# A nanobody against the strands and loop of Rpo11

The surface this nanobody covered is a set of β-strands with a loop beside them, where aliphatic and aromatic side chains lie among acidic and basic ones. It belongs to Rpo11, a DNA-directed RNA polymerase subunit from Candidatus Micrarchaeota, and the sequence may represent just one domain.

Target: MEVKVLAKEKNVLELELEGGDRSLAQVIAERLNQEKDVDFAAYKVDHPLVSDPRLYVRTKKGDPVKLVLDTLKEIKKEVADFRKQFVEISK

Starting nanobody: QVQLVESGGGLVQAGGSLRLSCTASGRTSDIVTMAWFRQAPGKEREFLATVGWISGKTYYMDSVKGRFTISRDKGKNTVYLQMDSLKPEDTAVYYCTADDMRLRGELYWGQGTQVTVSS

Predicted complex (target, then binder):
Amino acid sequence: MEVKVLAKEKNVLELELEGGDRSLAQVIAERLNQEKDVDFAAYKVDHPLVSDPRLYVRTKKGDPVKLVLDTLKEIKKEVADFRKQFVEISK
Amino acid sequence: QVQLVESGGGLVQAGGSLRLSCTASGRTSDIVTMAWFRQAPGKEREFLATVGWISGKTYYMDSVKGRFTISRDKGKNTVYLQMDSLKPEDTAVYYCTADDMRLRGELYWGQGTQVTVSS
Repeated sequence: MEVKVLAKEKNVLELELEGGDRSLAQVIAERLNQEKDVDFAAYKVDHPLVSDPRLYVRTKKGDPVKLVLDTLKEIKKEVADFRKQFVEISK
Repeated sequence: QVQLVESGGGLVQAGGSLRLSCTASGRTSDIVTMAWFRQAPGKEREFLATVGWISGKTYYMDSVKGRFTISRDKGKNTVYLQMDSLKPEDTAVYYCTADDMRLRGELYWGQGTQVTVSS
């Protein structure tokens, strides 16, 4: 999977997730929409045969890149916590 | 709401060219993509091409790649479809669409413009 920045403006970020799983883009967008400084976040696929998922983020304030990074850090922590608990169960 | 108005359709001979235009008005600040579809008599609507409104990045279906070119002018809130090497099989009503950040599975649609390609 490759992440490409298609556009970056003060309060708007457009990413393309080349070869990416649509579920990941959707989870990121859903988490971003829970943030108070996010106006709206959405994933879009114009046509499944010709385009990769795109993630749009518009902020009310603050850097959309930072908000995406913070969200990814939270998801990473949750996955790590789940894995740790699952390892304990498997013992 | 977003309103879309297509123009530039008409009658053209096979091998000819047409340029379609579609102007968006109303609440356009949330638009993220614009695209072209067509519908020939008795057939289902067919996606043709899309352009990212912010980035300008384009994608095409293989059926029109190399013959059709989508472009946009953000200053005029307008998307274009340049159609070259037209064939009788391209005869259809051509529709402009817009997707915005907040829509879920729906699109804004124009009323369409007729393109007729004679042999």

All structures and effects here were computed, not measured. Each mutant was built from the best design so far, called the parent, and compared with it. Replacements are always in the nanobody, and numbering runs sequentially along each chain instead of following an antibody scheme.

## 1. S29E+I54V

S29E+I54V ranked worse than the starting design, which remained the parent. In CDR1, Ser29 had only grazed the target's Arg58, whereas Glu29 made a backbone hydrogen bond to it. In CDR2, Val54 rested against the target's Ala7 as Ile54 had. The shorter valine may have filled that spot less well, but the contacts offered no clear explanation.

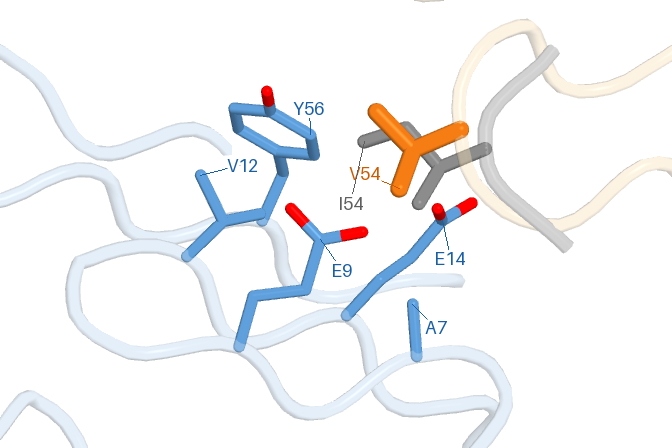
I54V near the target's Ala7, Val12 and Glu14, with the old side chain in gray, the new one in orange and target residues in blue. The close-ups each come from a single predicted structure, whose polar contacts are dashed; the discussion ignores those that don't recur across predictions.

## 2. Y59F

Y59F was predicted to be neutral and was not kept. Tyr59 in CDR2 had lain against Val50 and Ser51 of the target's loop while hydrogen bonding to its Glu16. Phenylalanine, lacking the hydroxyl, preserved the packing and lost the bond, which therefore seemed to contribute little.

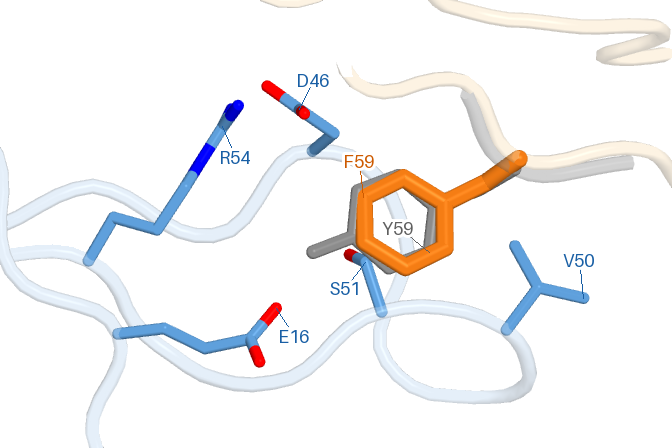
Y59F with the target's Glu16, Val50, Ser51 and Arg54.

## 3. D99P

D99P was predicted to destabilize the complex severely. Asp99 in CDR3 had packed against the target's Lys44 and formed a salt bridge with it, and the mutant could not be placed with confidence. Proline removes the charge and restricts the backbone, so it may also have disturbed the nanobody's Asp100 and Leu103, both of which held Lys44 through backbone hydrogen bonds.

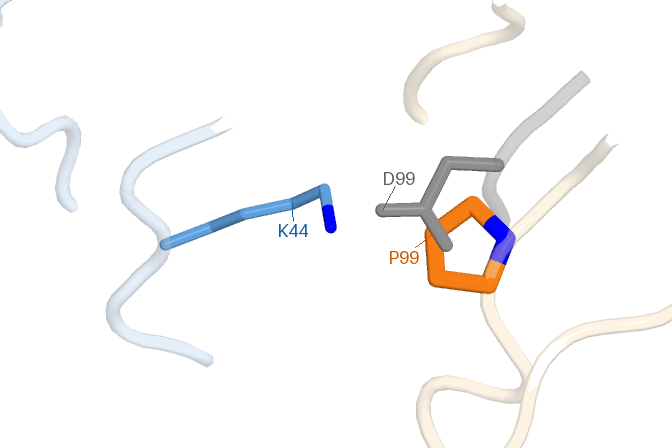
D99P beside the target's Lys44.

## 4. T58K+Y59E

T58K+Y59E ranked better and became the parent. Position 58 in CDR2 had no lasting contact with the target as either threonine or lysine. Glu59 kept the packing on the target's Val50 and Ser51, and traded tyrosine's bond to Glu16 for a hydrogen bond to Ser51 and a salt bridge with Arg54.

Those pairings plausibly outweighed bringing a negative charge near the target's Glu16 and Asp46, although the two replacements were not separated. The nanobody's Val32 and Thr33 also gained packing on the target's Lys44 and Asp46, respectively.

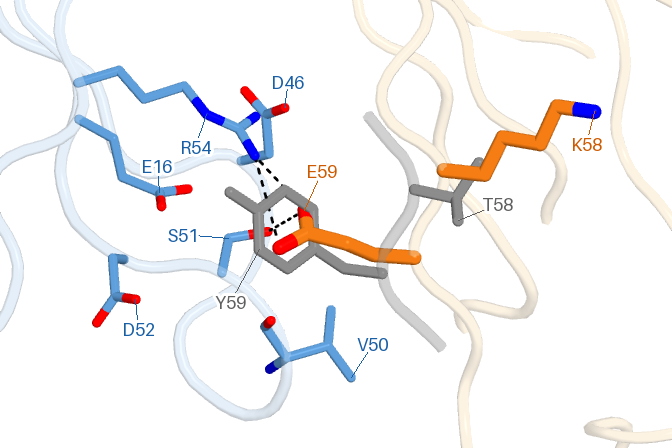
Y59E and T58K with the target's Glu16, Asp46, Ser51 and Arg54.

## 5. E59Y+M101I

E59Y+M101I ranked level with the parent and was set aside. Tyr59 recovered the bond to the target's Glu16 and gave up the Arg54 salt bridge. In CDR3, Met101 had lain across the target's Phe40, Tyr56, Val57 and Arg58, and isoleucine retained all but Val57. New hydrogen bonds ran from the nanobody's Thr33 to Tyr56 and from its Ser55 to Glu14, so gains and losses may have cancelled.

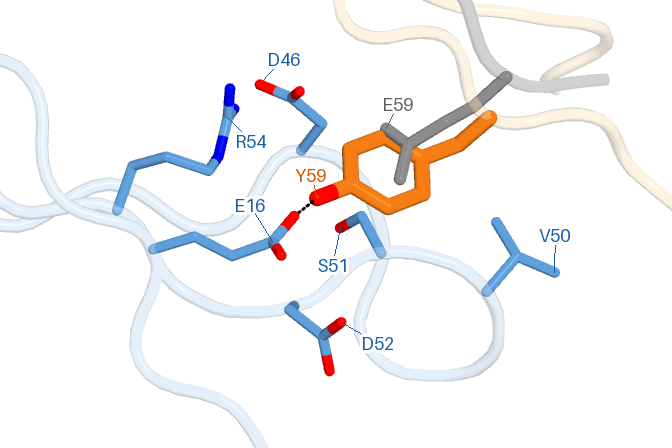
E59Y with the target's Glu16, Val50, Ser51 and Arg54.

## 6. M101L

M101L was predicted to stabilize the complex and was carried forward. Leu101 sat against the target's Phe40, Tyr56 and Arg58, without methionine's reach to Val57. Leucine is hydrophobic and less flexible, and may have fitted this aromatic patch more snugly. In CDR2, Ile54 picked up contact with the target's Glu14, while Lys57 left its Leu6.

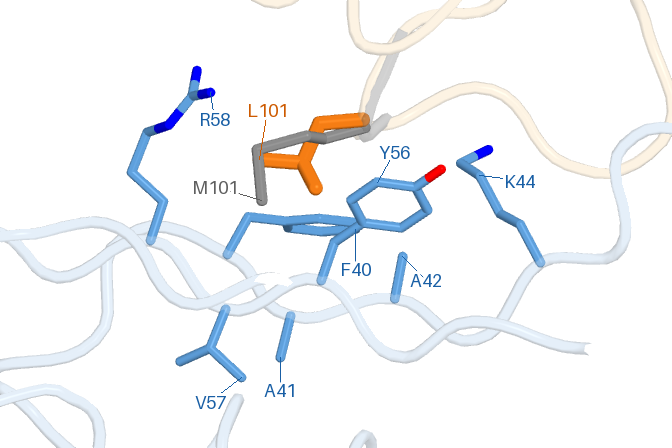
M101L with the target's Phe40, Tyr56, Val57 and Arg58.

## 7. T33N+S55L

T33N+S55L ranked far worse, and no reliable binding pose emerged. In the parent, Thr33 of CDR1 packed against the target's Asp46, and Ser55 of CDR2 against its Leu6. Leucine might seem a natural partner for Leu6, but it needs much more room than serine. Crowding there or a poor fit for Asn33 could have been responsible.

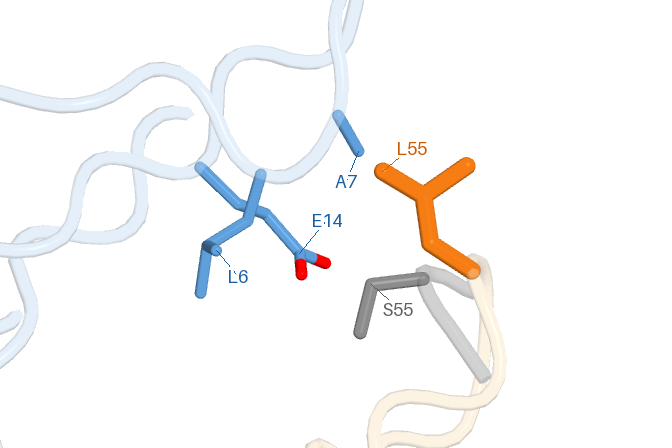
S55L laid onto the parent's pose, near the target's Leu6, Ala7 and Glu14.

## 8. D30F+L101I

The predicted effect of D30F+L101I was neutral, so the parent stayed. Asp30 in CDR1 had formed a salt bridge with the target's Arg58, while Phe30 leaned on Asp39 instead. Ile101 held the target's Phe40 and Tyr56 but lost Arg58, and the bridge from the nanobody's Arg102 to Asp39 also disappeared. Either the new packing compensated, or these bridges mattered only modestly.

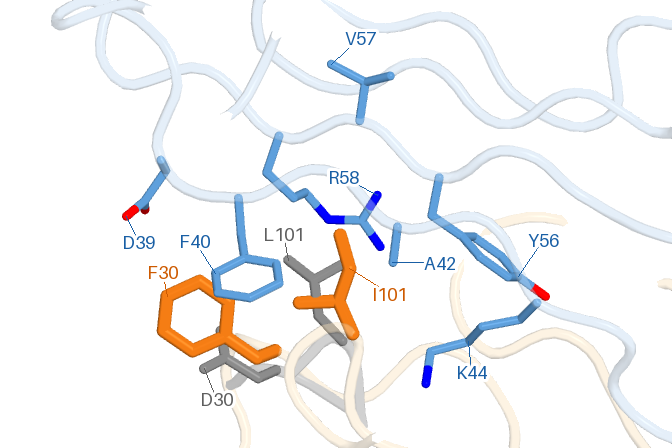
L101I and D30F with the target's Asp39, Phe40, Tyr56 and Arg58.

## 9. K57R+E59P

K57R+E59P was predicted to be deleterious. Lys57 in CDR2 had bridged to the target's Glu16, whereas Arg57, despite carrying the same charge, only packed against Leu6. Pro59 still touched the target's Val50 but lost Ser51 and the Arg54 salt bridge. Removing both charge pairs from CDR2 was a likely cost, and proline may also have strained the backbone.

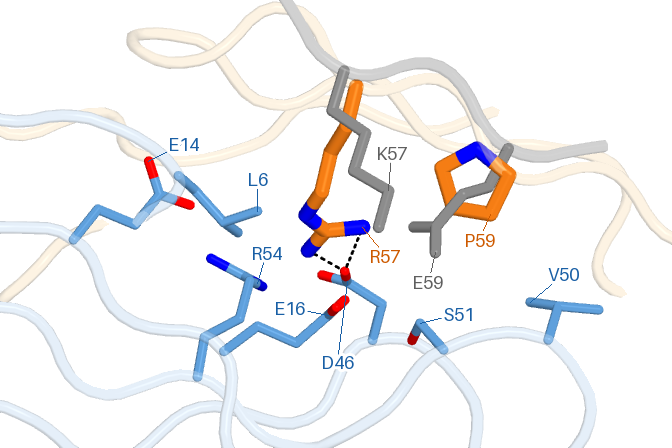
E59P and K57R with the target's Leu6, Glu16, Val50 and Arg54.

## 10. S29L+T50S

S29L+T50S made no appreciable difference to the ranking and was not adopted. Leu29 lost the backbone hydrogen bond that Ser29 made to the target's Arg58 in this parent. Thr50 in CDR2 had merely brushed the target's Asp46 and Ser51, and serine made no consistent contact. The nanobody's Glu59 also let go of Ser51, suggesting that these small contacts were dispensable.

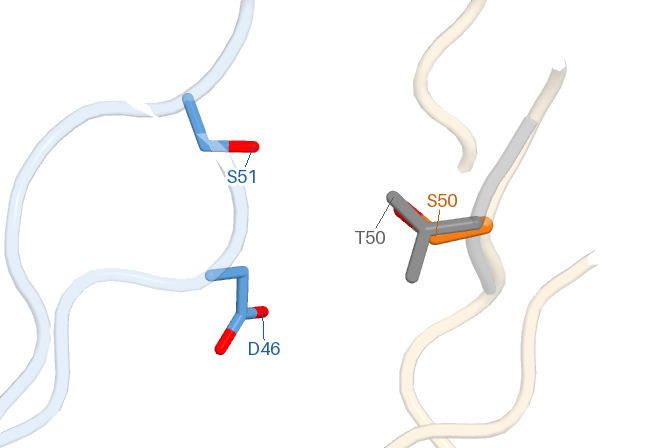
T50S near the target's Asp46 and Ser51.

## 11. S55D+R102Q

S55D+R102Q was predicted to be strongly deleterious, leaving no trustworthy model of the complex. Ser55 had rested on the target's Leu6, and aspartate would put a charge beside that hydrophobic residue and near the acidic Glu14. Arg102 in CDR3 had packed on the target's Phe40 and bridged to Asp39, a charge pairing glutamine cannot make. Either replacement could have contributed.

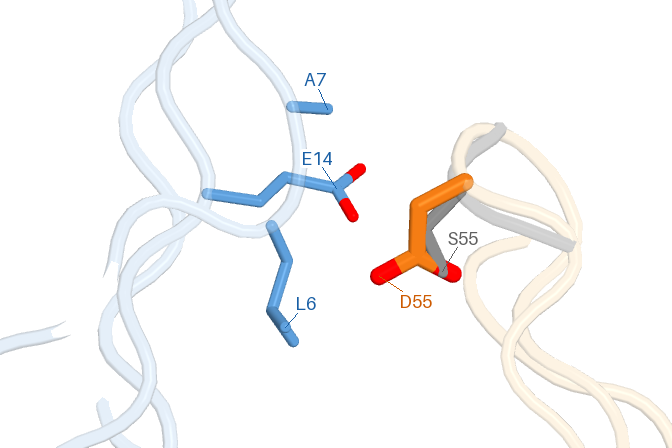
S55D superimposed on the parent's pose, with the target's Leu6, Ala7 and Glu14.

## 12. D30W+E59Y

D30W+E59Y ranked below the parent. Trp30 spread over the target's Asp39, Phe40 and Arg58 in place of aspartate's salt bridge. Tyr59 again exchanged the Arg54 bridge and Ser51 hydrogen bond for a bond to Glu16, and the nanobody's Val32, Thr33 and Ile54 each lost some packing. The added aromatic surface apparently did not cover these combined losses.

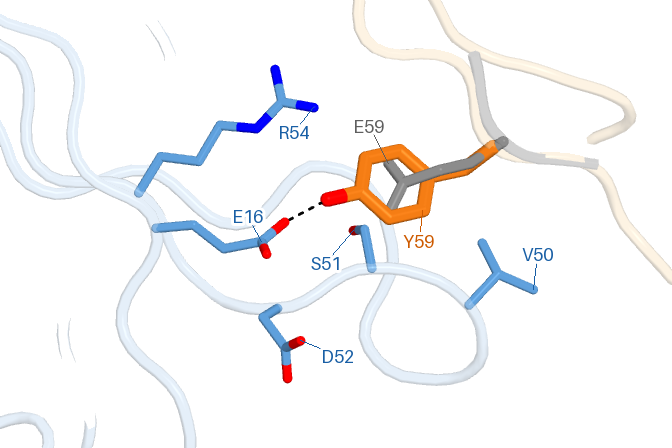
E59Y among the target's Glu16, Val50, Ser51 and Arg54.

## 13. T33S+I54L

T33S+I54L was predicted to be beneficial and became the next parent. The smaller Ser33 kept only a glancing contact with the target's Asp46, on which threonine had packed. Ile54 had covered the target's Ala7, Val12 and Glu14, and Leu54 extended that to Glu9. Leucine branches farther from the backbone, which may suit this patch of small hydrophobic residues and glutamate stems, though Ser33 could share the credit.

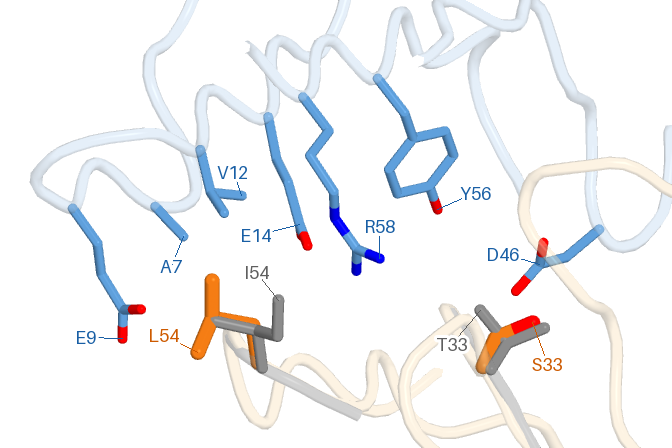
I54L and T33S with the target's Ala7, Glu9, Val12, Glu14 and Asp46.

## 14. S55F+L101D

With S55F+L101D the ranking fell sharply, and the nanobody's placement became uncertain. Phenylalanine would need far more space than Ser55 occupied against the target's Leu6. Aspartate would put a charge where Leu101 had covered the target's Phe40, Tyr56 and Arg58. Burying a carboxylate against aromatic rings is usually costly, even with an arginine nearby.

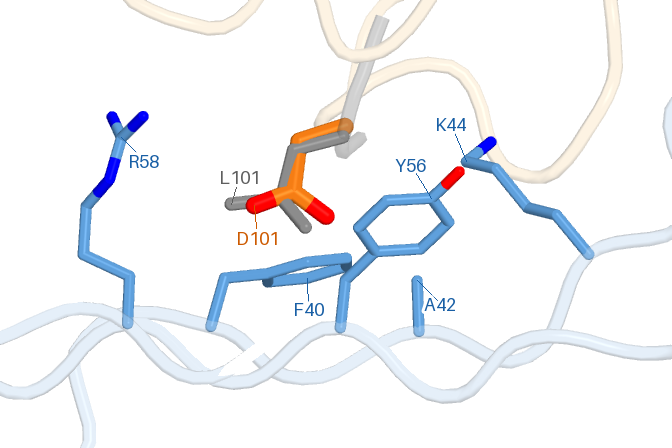
L101D placed on the parent's pose, with the target's Phe40, Tyr56 and Arg58.

## 15. S33D+L54A

S33D+L54A was predicted to destabilize the complex greatly, and it yielded no convincing pose. Ser33 had sat at the edge of the target's Asp46, where another aspartate would probably be repelled. Alanine is too short to span Ala7, Glu9, Val12 and Glu14 of the target as Leu54 had. Repulsion and lost packing were both plausible causes.

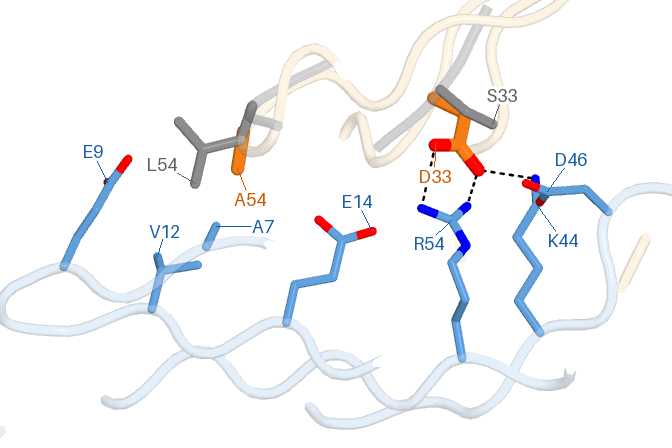
L54A and S33D with the target's Ala7, Val12, Glu14 and Asp46.

## 16. S55R+D100I

S55R+D100I ranked far below the parent, again without a dependable pose. Arginine introduced a long, charged side chain where Ser55 had met the target's Leu6. Asp100 in CDR3 had made a backbone hydrogen bond to the target's Lys44, and the β-branched isoleucine may have altered the loop shape that supported it. The two effects could not be separated.

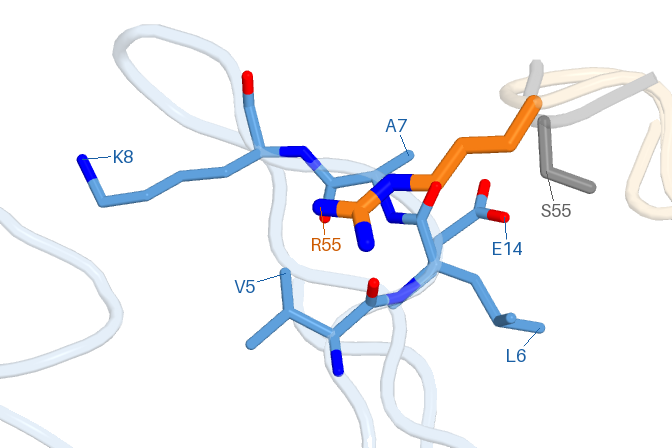
S55R overlaid on the parent's pose, near the target's Leu6, Ala7, Lys8 and Glu14.

## 17. D99Y+L103V

The prediction for D99Y+L103V was strongly deleterious. Tyr99 still packed against the target's Lys44 but could not form aspartate's salt bridge. Val103 lost the backbone hydrogen bond that Leu103 had made to the same lysine, and the nanobody's Asp100 lost its bond too. Ser33 gained a hydrogen bond to Lys44, apparently too little to replace the network from CDR3.

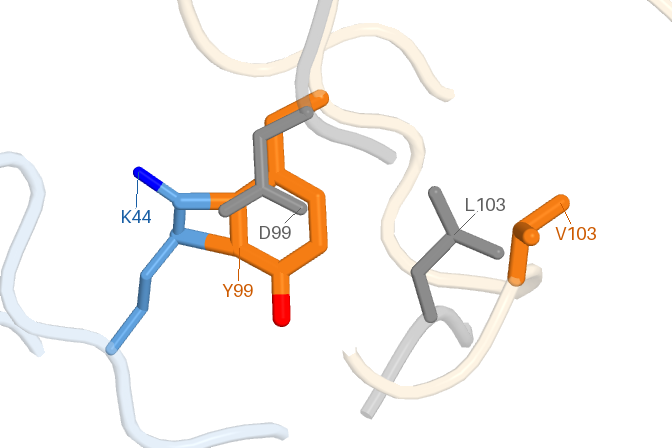
D99Y and L103V around the target's Lys44.

## 18. S29V

S29V was predicted to be neutral and was not retained. Val29 preserved serine's backbone hydrogen bond to the target's Arg58, consistent with the side chain mattering little here. The nanobody's Leu54 slipped off the target's Val12 without an evident penalty.

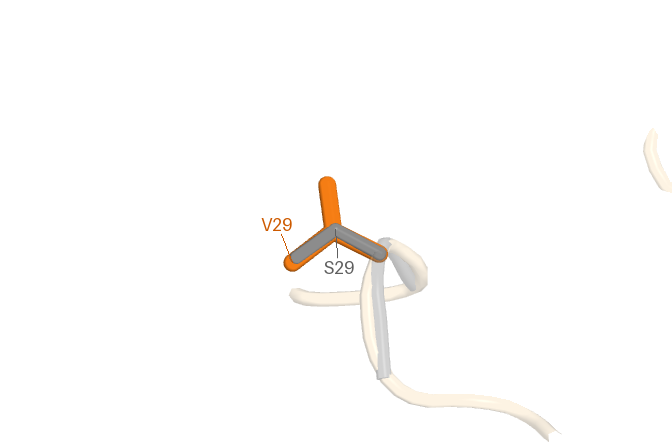
S29V, with no target residue close enough to be drawn.

## The final design

The best design was mutant 13, carrying T33S+I54L+T58K+Y59E+M101L relative to the start. It ranked far better than the starting nanobody, although its predicted interface was only moderately confident.

Final nanobody: QVQLVESGGGLVQAGGSLRLSCTASGRTSDIVSMAWFRQAPGKEREFLATVGWLSGKKEYMDSVKGRFTISRDKGKNTVYLQMDSLKPEDTAVYYCTADDLRLRGELYWGQGTQVTVSS

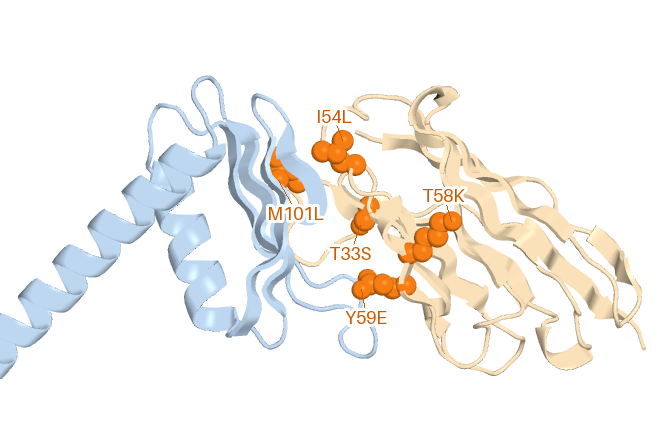
The whole final complex, with the target in pale blue, the nanobody in pale orange and side chains that differ from the start as orange spheres.

## What this target wants from a binder

The predictions favored a CDR3 gathered around the target's Lys44, with a salt bridge from Asp99 and backbone hydrogen bonds from Asp100 and Leu103. They also favored hydrophobic side chains on two patches: position 101 over the target's Phe40 and Tyr56, and position 54 over its Ala7 and Val12. Leucine occupied both, and M101L was the only improvement traced to a single replacement.

Around these sat complementary charges: the nanobody's Glu59 with the target's Arg54, Lys57 with Glu16, Asp30 with Arg58 and Arg102 with Asp39. These looked more negotiable, since some could be lost in neutral mutants. Position 29 tolerated valine and leucine.

The predictions argued against proline at 99 and, less directly, against disturbing the rest of the Lys44 network, putting an acid at 33 or 101, or shrinking residue 54. They also favored keeping position 55 small and uncharged, because every mutant that replaced Ser55 ranked far worse, though each carried a second replacement that may have been the cause.